# Side-chain replacements in a nanobody designed against thioredoxin

The target was thioredoxin from Candidatus Fermentithermobacillaceae bacterium.

Target sequence: MEQLTGATLAIVDFWAPWCGPCKRLAPVFEEVAREATEKYGDRVKFFKVNVDNEGAFAQRHGIMSIPTLIAFAAGKPVDKRPGGTKADLMRWIDKIALDLGLA

Starting nanobody, numbered sequentially rather than by an antibody scheme: QVQLVESGGGLVQPGGSLRLSCAASGFTLSIYKVNWYRQVPGQGLEWVTSISTGGSTRYADSVKGRFTVSRDNPKSTVSLQMNSLKPEDTGVYYCMAVLRGPRDSFHWGQGTQVTVSS

Structure prediction before any mutation:
Amino acid sequence: MEQLTGATLAIVDFWAPWCGPCKRLAPVFEEVAREATEKYGDRVKFFKVNVDNEGAFAQRHGIMSIPTLIAFAAGKPVDKRPGGTKADLMRWIDKIALDLGLA
Amino acid sequence: QVQLVESGGGLVQPGGSLRLSCAASGFTLSIYKVNWYRQVPGQGLEWVTSISTGGSTRYADSVKGRFTVSRDNPKSTVSLQMNSLKPEDTGVYYCMAVLRGPRDSFHWGQGTQVTVSS
Repeated sequence: MEQLTGATLAIVDFWAPWCGPCKRLAPVFEEVAREATEKYGDRVKFFKVNVDNEGAFAQRHGIMSIPTLIAFAAGKPVDKRPGGTKADLMRWIDKIALDLGLA
Repeated sequence: QVQLVESGGGLVQPGGSLRLSCAASGFTLSIYKVNWYRQVPGQGLEWVTSISTGGSTRYADSVKGRFTVSRDNPKSTVSLQMNSLKPEDTGVYYCMAVLRGPRDSFHWGQGTQVTVSS
């Protein structure tokens, strides 16, 4: 949680071990993390939150279903989505970065 | 000591206009890109517009042609002129300043309420 305030753009994957769709998203999220980090450097950071371990944090952000991805800009949530393909997630991150001026 | 403060919000009828201001104190706004976001209660933030340090602008499709962002660097202010306002423009408007460097610097404002209603 404290790490989110230090990042320019933080992408957080809310997941759980019992969630089949979360497990299918995990390799996509990892690949997106690698490509986005190559493109944006340390201006974008990637985190995973296990909702079984971090229930209060998930509740604070209104997580009603998983997987859910939330983008934080300097600690403030600026967008969320339920997941997607690698291409969907890269377009999503690129749009947020463009809007913020991180390019 | 460092503050970014929005002002100029209020209640206006559909079709009306408002001019929001975003003023910096304790830092030099002229070297920052400035973004405007808005939030309907109970929902996430929506990007509205950006203005670069050099004055280049981008707009969300929903406000293009109706909103104009500008900056007055000597006064350390950014303004958002909002024309032809619609009920769906209602929300809390935040400005956010971004400086890219060896360490990025960000400042969020506290927000100003805009209500478009008959």

All structures and outcomes described here were computed, and none was tested experimentally.

## 1. Pro102Gly and Ser105Arg

Pro102Gly and Ser105Arg altered two residues in the binder's CDR3 that had no consistent target contact. The mutant was predicted to lose much of its affinity, so the starting design remained the parent sequence. No reliable binding arrangement emerged. The original contacts did not explain the loss, although exchanging proline for glycine may have loosened the loop.

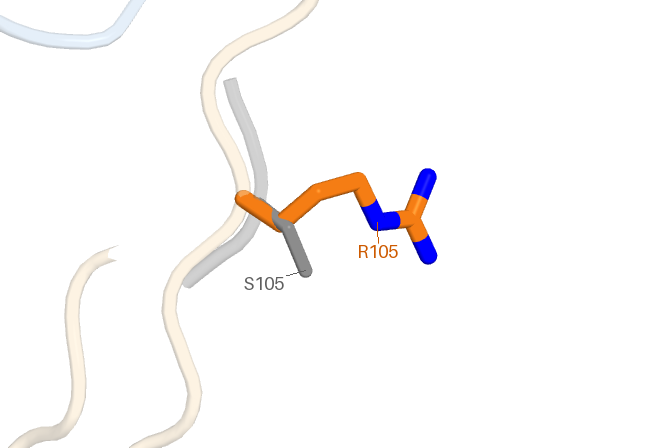
Ser105Arg overlaid on the parent pose, with the old side chain gray and the new one orange; target residues, blue elsewhere, are too distant to appear. Each close-up shows one of several predicted models, with close polar atoms joined by dashes; some don't hold up in repeat predictions, and the text doesn't count them.

## 2. Gly101Gln and Asp104His

In CDR3, Gly101Gln replaced a residue whose backbone hydrogen-bonded to target Arg43, while Asp104His removed a salt bridge to that arginine and a hydrogen bond to target Thr8. The modelled interface was far less stable, and the parent sequence was kept. The binder could not be placed confidently, possibly because of the lost charge pairing or the bulk added at the glycine.

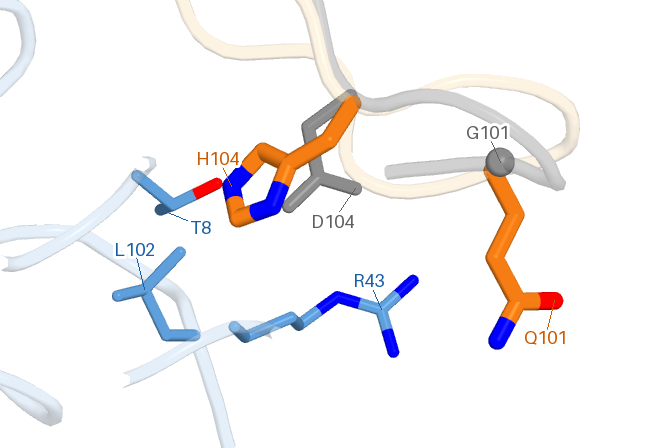
Asp104His and Gly101Gln overlaid on the parent pose, with target Thr8, Arg43 and Leu102.

## 3. Arg58Ile and Phe106Leu

Arg58Ile removed a CDR2 residue that lay against target Leu98 and formed a salt bridge with Asp99, near the like-charged Lys95. Phe106Leu removed a CDR3 ring resting on target Thr8, Ala74 and Leu102. Introduced into the parent sequence, the pair severely impaired predicted binding and was discarded. The complex was left undefined, and either the missing salt bridge or the missing ring could have been responsible.

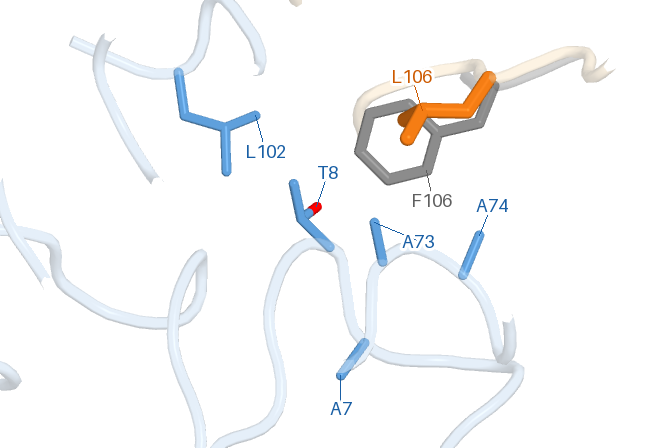
Phe106Leu with target Ala7, Thr8, Ala73, Ala74 and Leu102.

## 4. Ser50Leu and Leu99Pro

Ser50Leu replaced a CDR2 serine hydrogen-bonded to the backbone of target Asp99, and Leu99Pro changed a CDR3 residue without a lasting contact. Judged against the parent sequence, the mutant's predicted hold was far firmer, and both replacements were carried forward.

Binder Leu50 only grazed target Leu98, Asp99 and Gly101, while Pro99 met target Ala7. Binder Trp47, Arg58 and Asp104 gained hydrogen bonds to the target backbone at Asp99, Leu98 and Ala7, respectively. Binder Arg58 and Arg100 no longer sat close to like charges, although Met96 lost contact with target Leu100. Such dispersed changes suggested that the interface had resettled, perhaps around a proline-stiffened CDR3, but neither replacement could be credited alone.

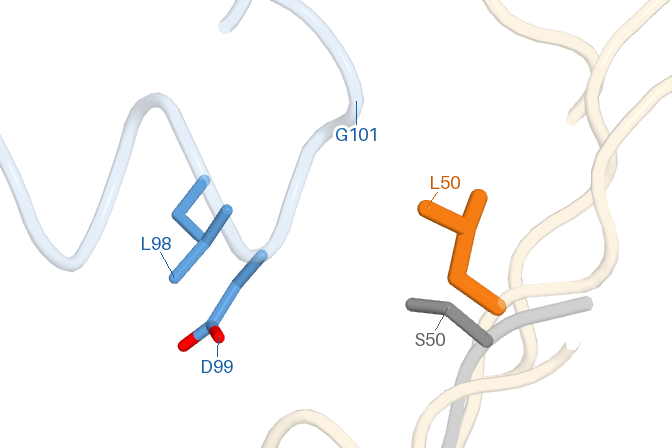
Ser50Leu with target Leu98, Asp99 and Gly101.

## 5. Gly101Met and Phe106Met

Gly101Met and Phe106Met both fell in CDR3. The glycine had brushed target Ala7, whereas the phenylalanine had shared a backbone hydrogen bond with target Gly6 and contacted Ala7, Thr8, Ala73, Ala74, Leu100 and Leu102. Put simply, this binder was expected to stick far less tightly, and it was set aside. It had no dependable pose. Flexible methionine may have filled this largely nonpolar patch less well than a flat ring, or crowded the loop at the former glycine.

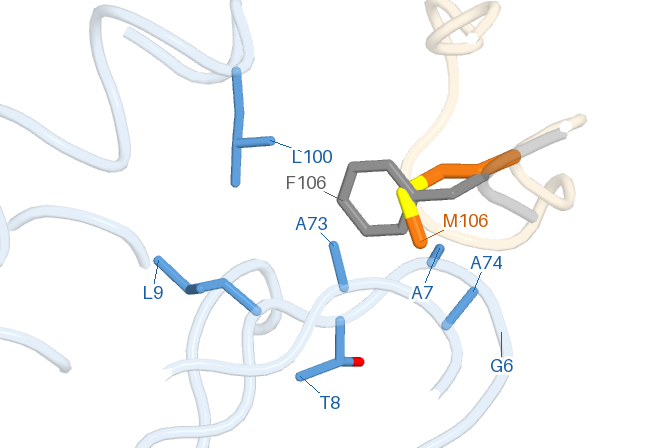
Phe106Met overlaid on the parent pose, with target Gly6 to Leu9, Ala73, Ala74 and Leu100.

## 6. Pro99Thr and Ser105Arg

Pro99Thr replaced the CDR3 proline touching target Ala7, and Ser105Arg replaced a serine now lying against target Gly6 and hydrogen-bonded to its backbone. A large loss of affinity was predicted, leaving the parent sequence unchanged. New contacts could not be assigned. Threonine may have relaxed the loop, or arginine may have been too bulky, consistent with mutant 1.

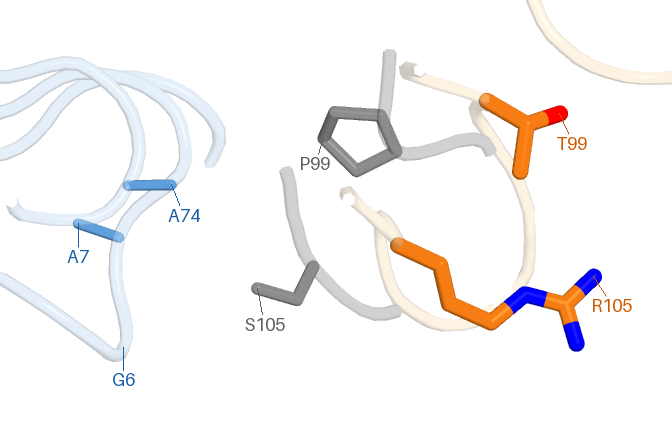
Ser105Arg and Pro99Thr with target Gly6, Ala7 and Ala74.

## 7. Leu50Val and Phe106Leu

Leu50Val shortened the CDR2 residue skimming target Leu98, Asp99 and Gly101, while Phe106Leu withdrew the ring from the patch around target Thr8 and Ala74. The computed interface was much less stable, and neither replacement was retained. The binder's position was uncertain. The parallel with mutants 3 and 5 pointed to the ring without excluding an effect of valine.

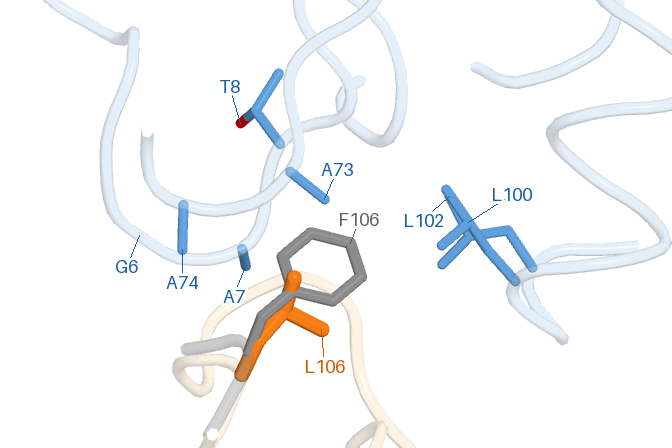
Phe106Leu overlaid on the parent pose, with target Gly6 to Thr8, Ala73, Ala74, Leu100 and Leu102.

## 8. Lys33His and Val34Met

Lys33His and Val34Met changed neighbours in CDR1. The lysine had touched target Gly101 and hydrogen-bonded to its backbone, while the valine had no regular target partner. Swapped into the parent sequence, the pair boosted predicted binding and was adopted.

His33 preserved the lysine's interactions, and Met34 stayed out of contact. Binder Leu50 settled against target Gly101, and Met96 and Val98 against target Leu100. Binder Pro99 and Asp104 lost their contacts with target Ala7, and Asn35 its hydrogen bond to target Asp99. Closer nonpolar packing may have outweighed these losses.

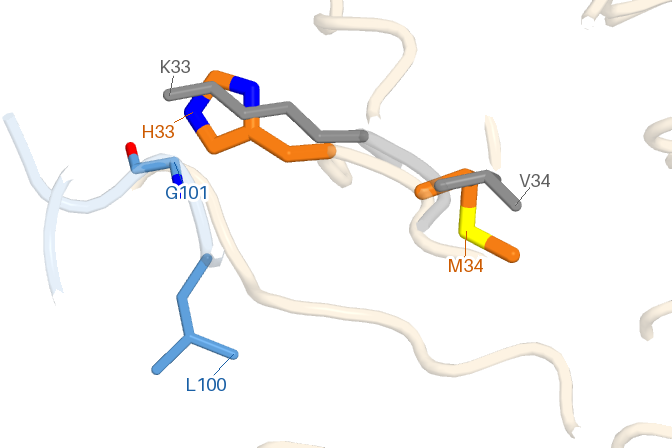
Lys33His and Val34Met with target Leu100 and Gly101.

## 9. Thr53Asp and Asp104Gly

Thr53Asp in CDR2 and Asp104Gly in CDR3 replaced residues that, at this stage, made no persistent target contact. Relative to the parent sequence, the modelled hold was firmer, and this mutant became the new parent. Asp53 remained out of contact and Gly104 lightly touched target Thr8. The backbone of binder Gly101 regained its hydrogen bond to target Arg43, while Phe106 ceased to rest on target Ala7. Glycine may have let the loop adjust, though a contribution from Asp53 could not be excluded.

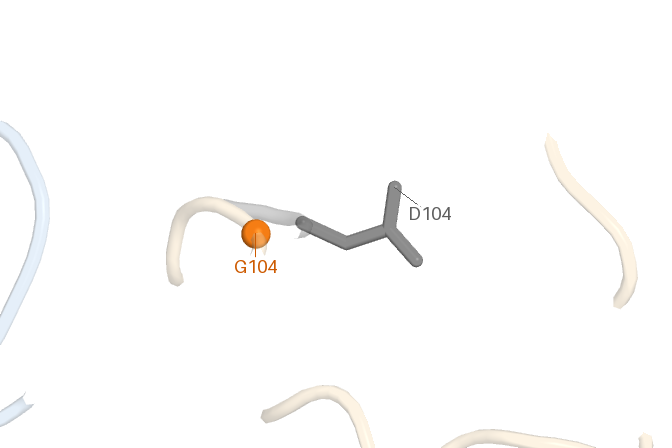
Asp104Gly, with no target residue near enough to be drawn.

## 10. Arg100Gln and Phe106Tyr

Arg100Gln changed a CDR3 residue in marginal contact with target Arg43. Phe106Tyr added a hydroxyl to a residue that lay against target Thr8, Leu9 and Leu102 and shared a backbone hydrogen bond with Ala7. In short, the binder was predicted to stick much less tightly, and the parent sequence stood. No trustworthy complex was obtained. The hydroxyl may have been costly to bury, although the lost arginine could also have mattered.

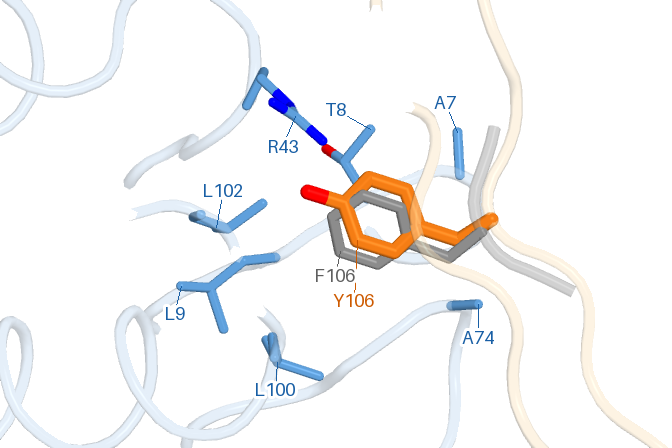
Phe106Tyr overlaid on the parent pose, with target Ala7 to Leu9, Arg43, Ala74, Leu100 and Leu102.

## 11. Met96Ala and Arg100Leu

Met96Ala truncated a CDR3 side chain touching target Leu100, and Arg100Leu replaced the arginine at the edge of target Arg43. The mutant was expected to lose substantial affinity and was dropped. Its binding mode was unresolved. Alanine may have left a gap beside target Leu100, but this mutant also shared the loss of binder Arg100 with the previous one.

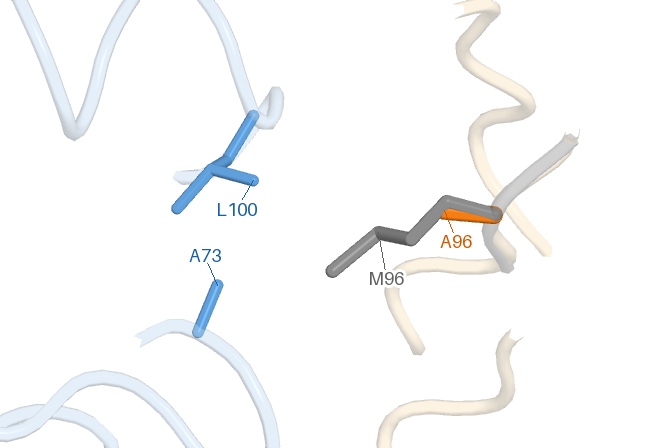
Met96Ala overlaid on the parent pose, with target Ala73 and Leu100.

## 12. Asn35Asp and Val98Leu

Asn35Asp in CDR1 and Val98Leu in CDR3 both affected partners of target Leu100: the asparagine had hydrogen-bonded to its backbone and the valine had lain against it. The predicted interface was far less stable, so the parent sequence was retained. The binder adopted a different pose, with Asp35 grazing target Arg60 and Leu98 meeting target His61 and Gly62. Aspartate's inability to donate a side-chain hydrogen bond, or leucine's extra bulk, may have disfavoured the original site.

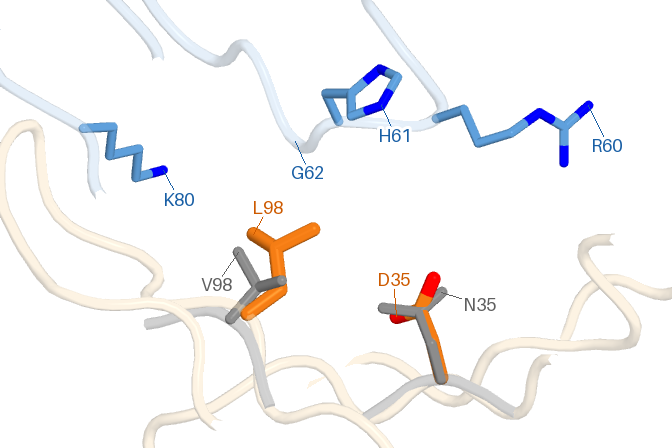
Val98Leu and Asn35Asp, with the parent overlaid on the new pose beside target Arg60, His61, Gly62 and Lys80.

## 13. Pro99Ala and Phe106Leu

Pro99Ala replaced a CDR3 residue whose backbone now hydrogen-bonded to target Arg43, and Phe106Leu removed the ring beside target Thr8, Leu9 and Leu102. Placed in the parent sequence, they greatly impaired computed binding and were not kept.

Ala99 had no stable contact, and Leu106 touched target Thr8, Ala73 and Ala74. Binder Gly104 gained a backbone hydrogen bond to target Thr8, but His33 lost its hydrogen bond to target Gly101, and Leu50 and Met96 lost their packing. A looser loop or a smaller anchor thus appeared to disturb distant contacts.

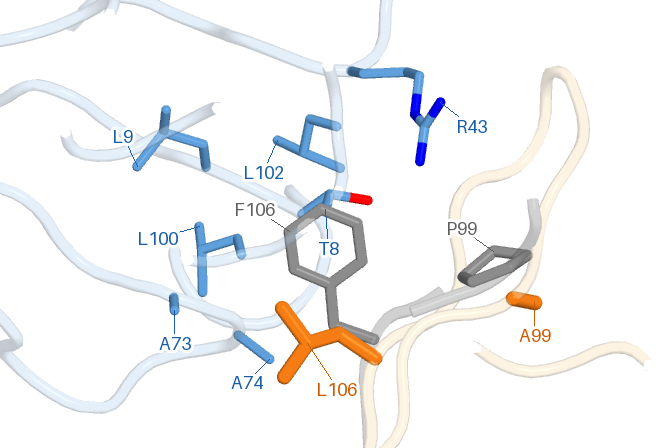
Phe106Leu and Pro99Ala with target Thr8, Leu9, Arg43, Ala73, Ala74, Leu100 and Leu102.

## 14. Leu50Val and Pro102Leu

Leu50Val shortened the CDR2 side chain resting on target Gly101, and Pro102Leu replaced a CDR3 proline that just reached target Arg43. Compared with the parent sequence, the predicted hold was far looser, and the mutant was discarded. No pose could be assigned with confidence. Insufficient reach by valine would fit mutant 7, while lost loop rigidity would fit mutant 1.

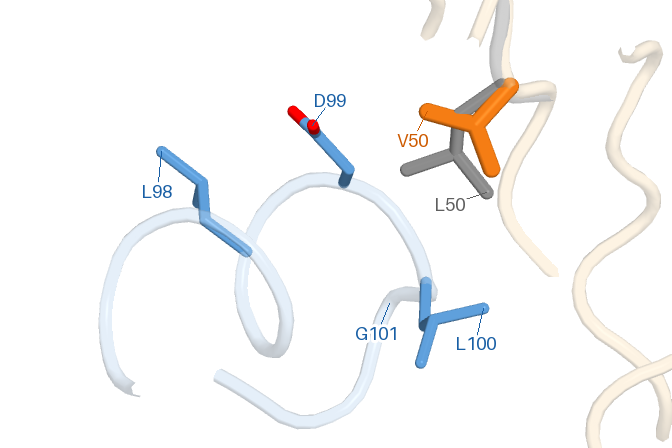
Leu50Val overlaid on the parent pose, with target Leu98 to Gly101.

## 15. Asn35Val and Leu50Tyr

Asn35Val removed the CDR1 amide bonded to the backbone of target Leu100, and Leu50Tyr enlarged the CDR2 residue beside target Gly101. Put simply, the binder was expected to stick less tightly, so the parent sequence stayed. Val35 only brushed target Asp99 and Leu100, while Tyr50 lay against target Leu100 and Gly101. Binder Arg58 lost both its salt bridge and its renewed proximity to target Lys95, and Phe106 exchanged packing against target Leu9 for Ala7. The added packing probably did not repay the lost polar interactions.

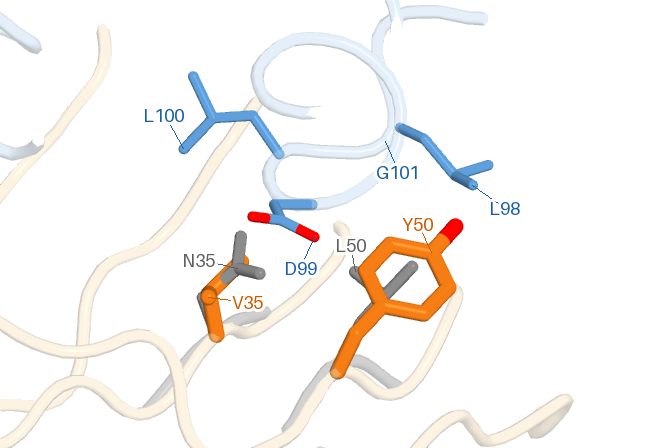
Leu50Tyr and Asn35Val with target Leu98 to Gly101.

## 16. His33Leu and Phe106Gln

His33Leu removed the CDR1 hydrogen bond to target Gly101, and Phe106Gln put an amide in place of the ring contacting target Thr8, Leu9 and Leu102. The mutant was predicted to lose a great deal of affinity and was not adopted. The pose shifted, with Leu33 meeting target Ala103 and Gln106 hydrogen-bonding to target Thr8. Binder Asn35 moved its hydrogen bond from target Leu100 to Gly101, and Tyr37 traded packing against target Val78 and Leu100 for a bond to the latter's backbone. Reversing polarity at either replaced position could have caused this slippage.

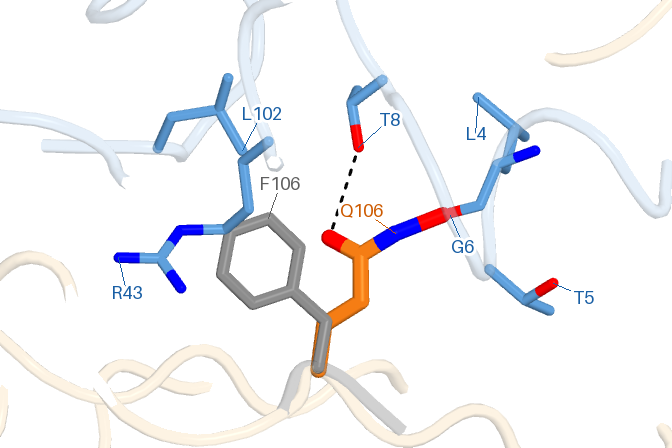
Phe106Gln, with the parent overlaid on the new pose beside target Leu4, Thr5, Gly6, Thr8, Arg43 and Leu102.

## Implications for design

Mutant 9 was the best design overall, with predicted binding far better than at the start and a confidently modelled interface. It carried Lys33His, Val34Met, Ser50Leu, Thr53Asp, Leu99Pro and Asp104Gly.

Final sequence: QVQLVESGGGLVQPGGSLRLSCAASGFTLSIYHMNWYRQVPGQGLEWVTLISDGGSTRYADSVKGRFTVSRDNPKSTVSLQMNSLKPEDTGVYYCMAVPRGPRGSFHWGQGTQVTVSS

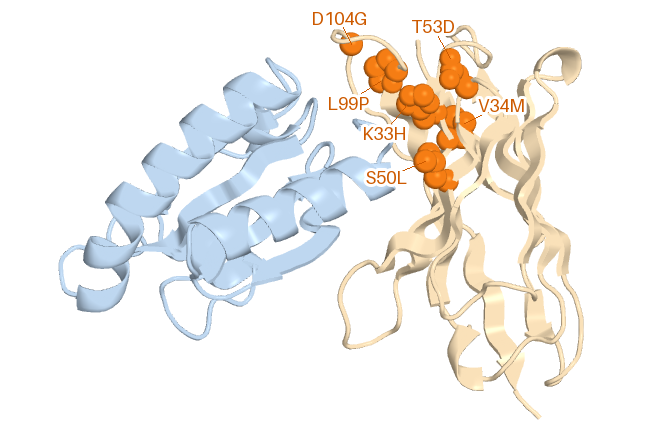
The final complex, with the target pale blue, the binder pale orange and side chains that differ from the start as orange spheres.

Because replacements were always paired, preferences at single positions remained inferences. The predictions favoured a binder that gripped the target's C-terminal segment, Leu98 to Gly101, by hydrogen-bonding to its backbone through His33, Asn35, Trp47 and Arg58, the last also forming a salt bridge with target Asp99. Nonpolar packing completed this grip, with binder Tyr37, Met96 and Val98 around target Leu100, and Leu50 against target Gly101. Framework Tyr37, Leu45 and Trp108, never varied, covered the target strand around Lys76 and Val78.

In CDR3, the predictions favoured phenylalanine at position 106, against target Thr8, Leu9 and Leu102, and a loop with prolines at 99 and 102 and glycines at 101 and 104 that offered its backbone to target Arg43. They disfavoured mutants with aliphatic or more polar residues at binder position 106, smaller nonpolar residues at 50 or 96, arginine at 105, or the loss of Asn35, Arg58, Arg100, Gly101 or either loop proline.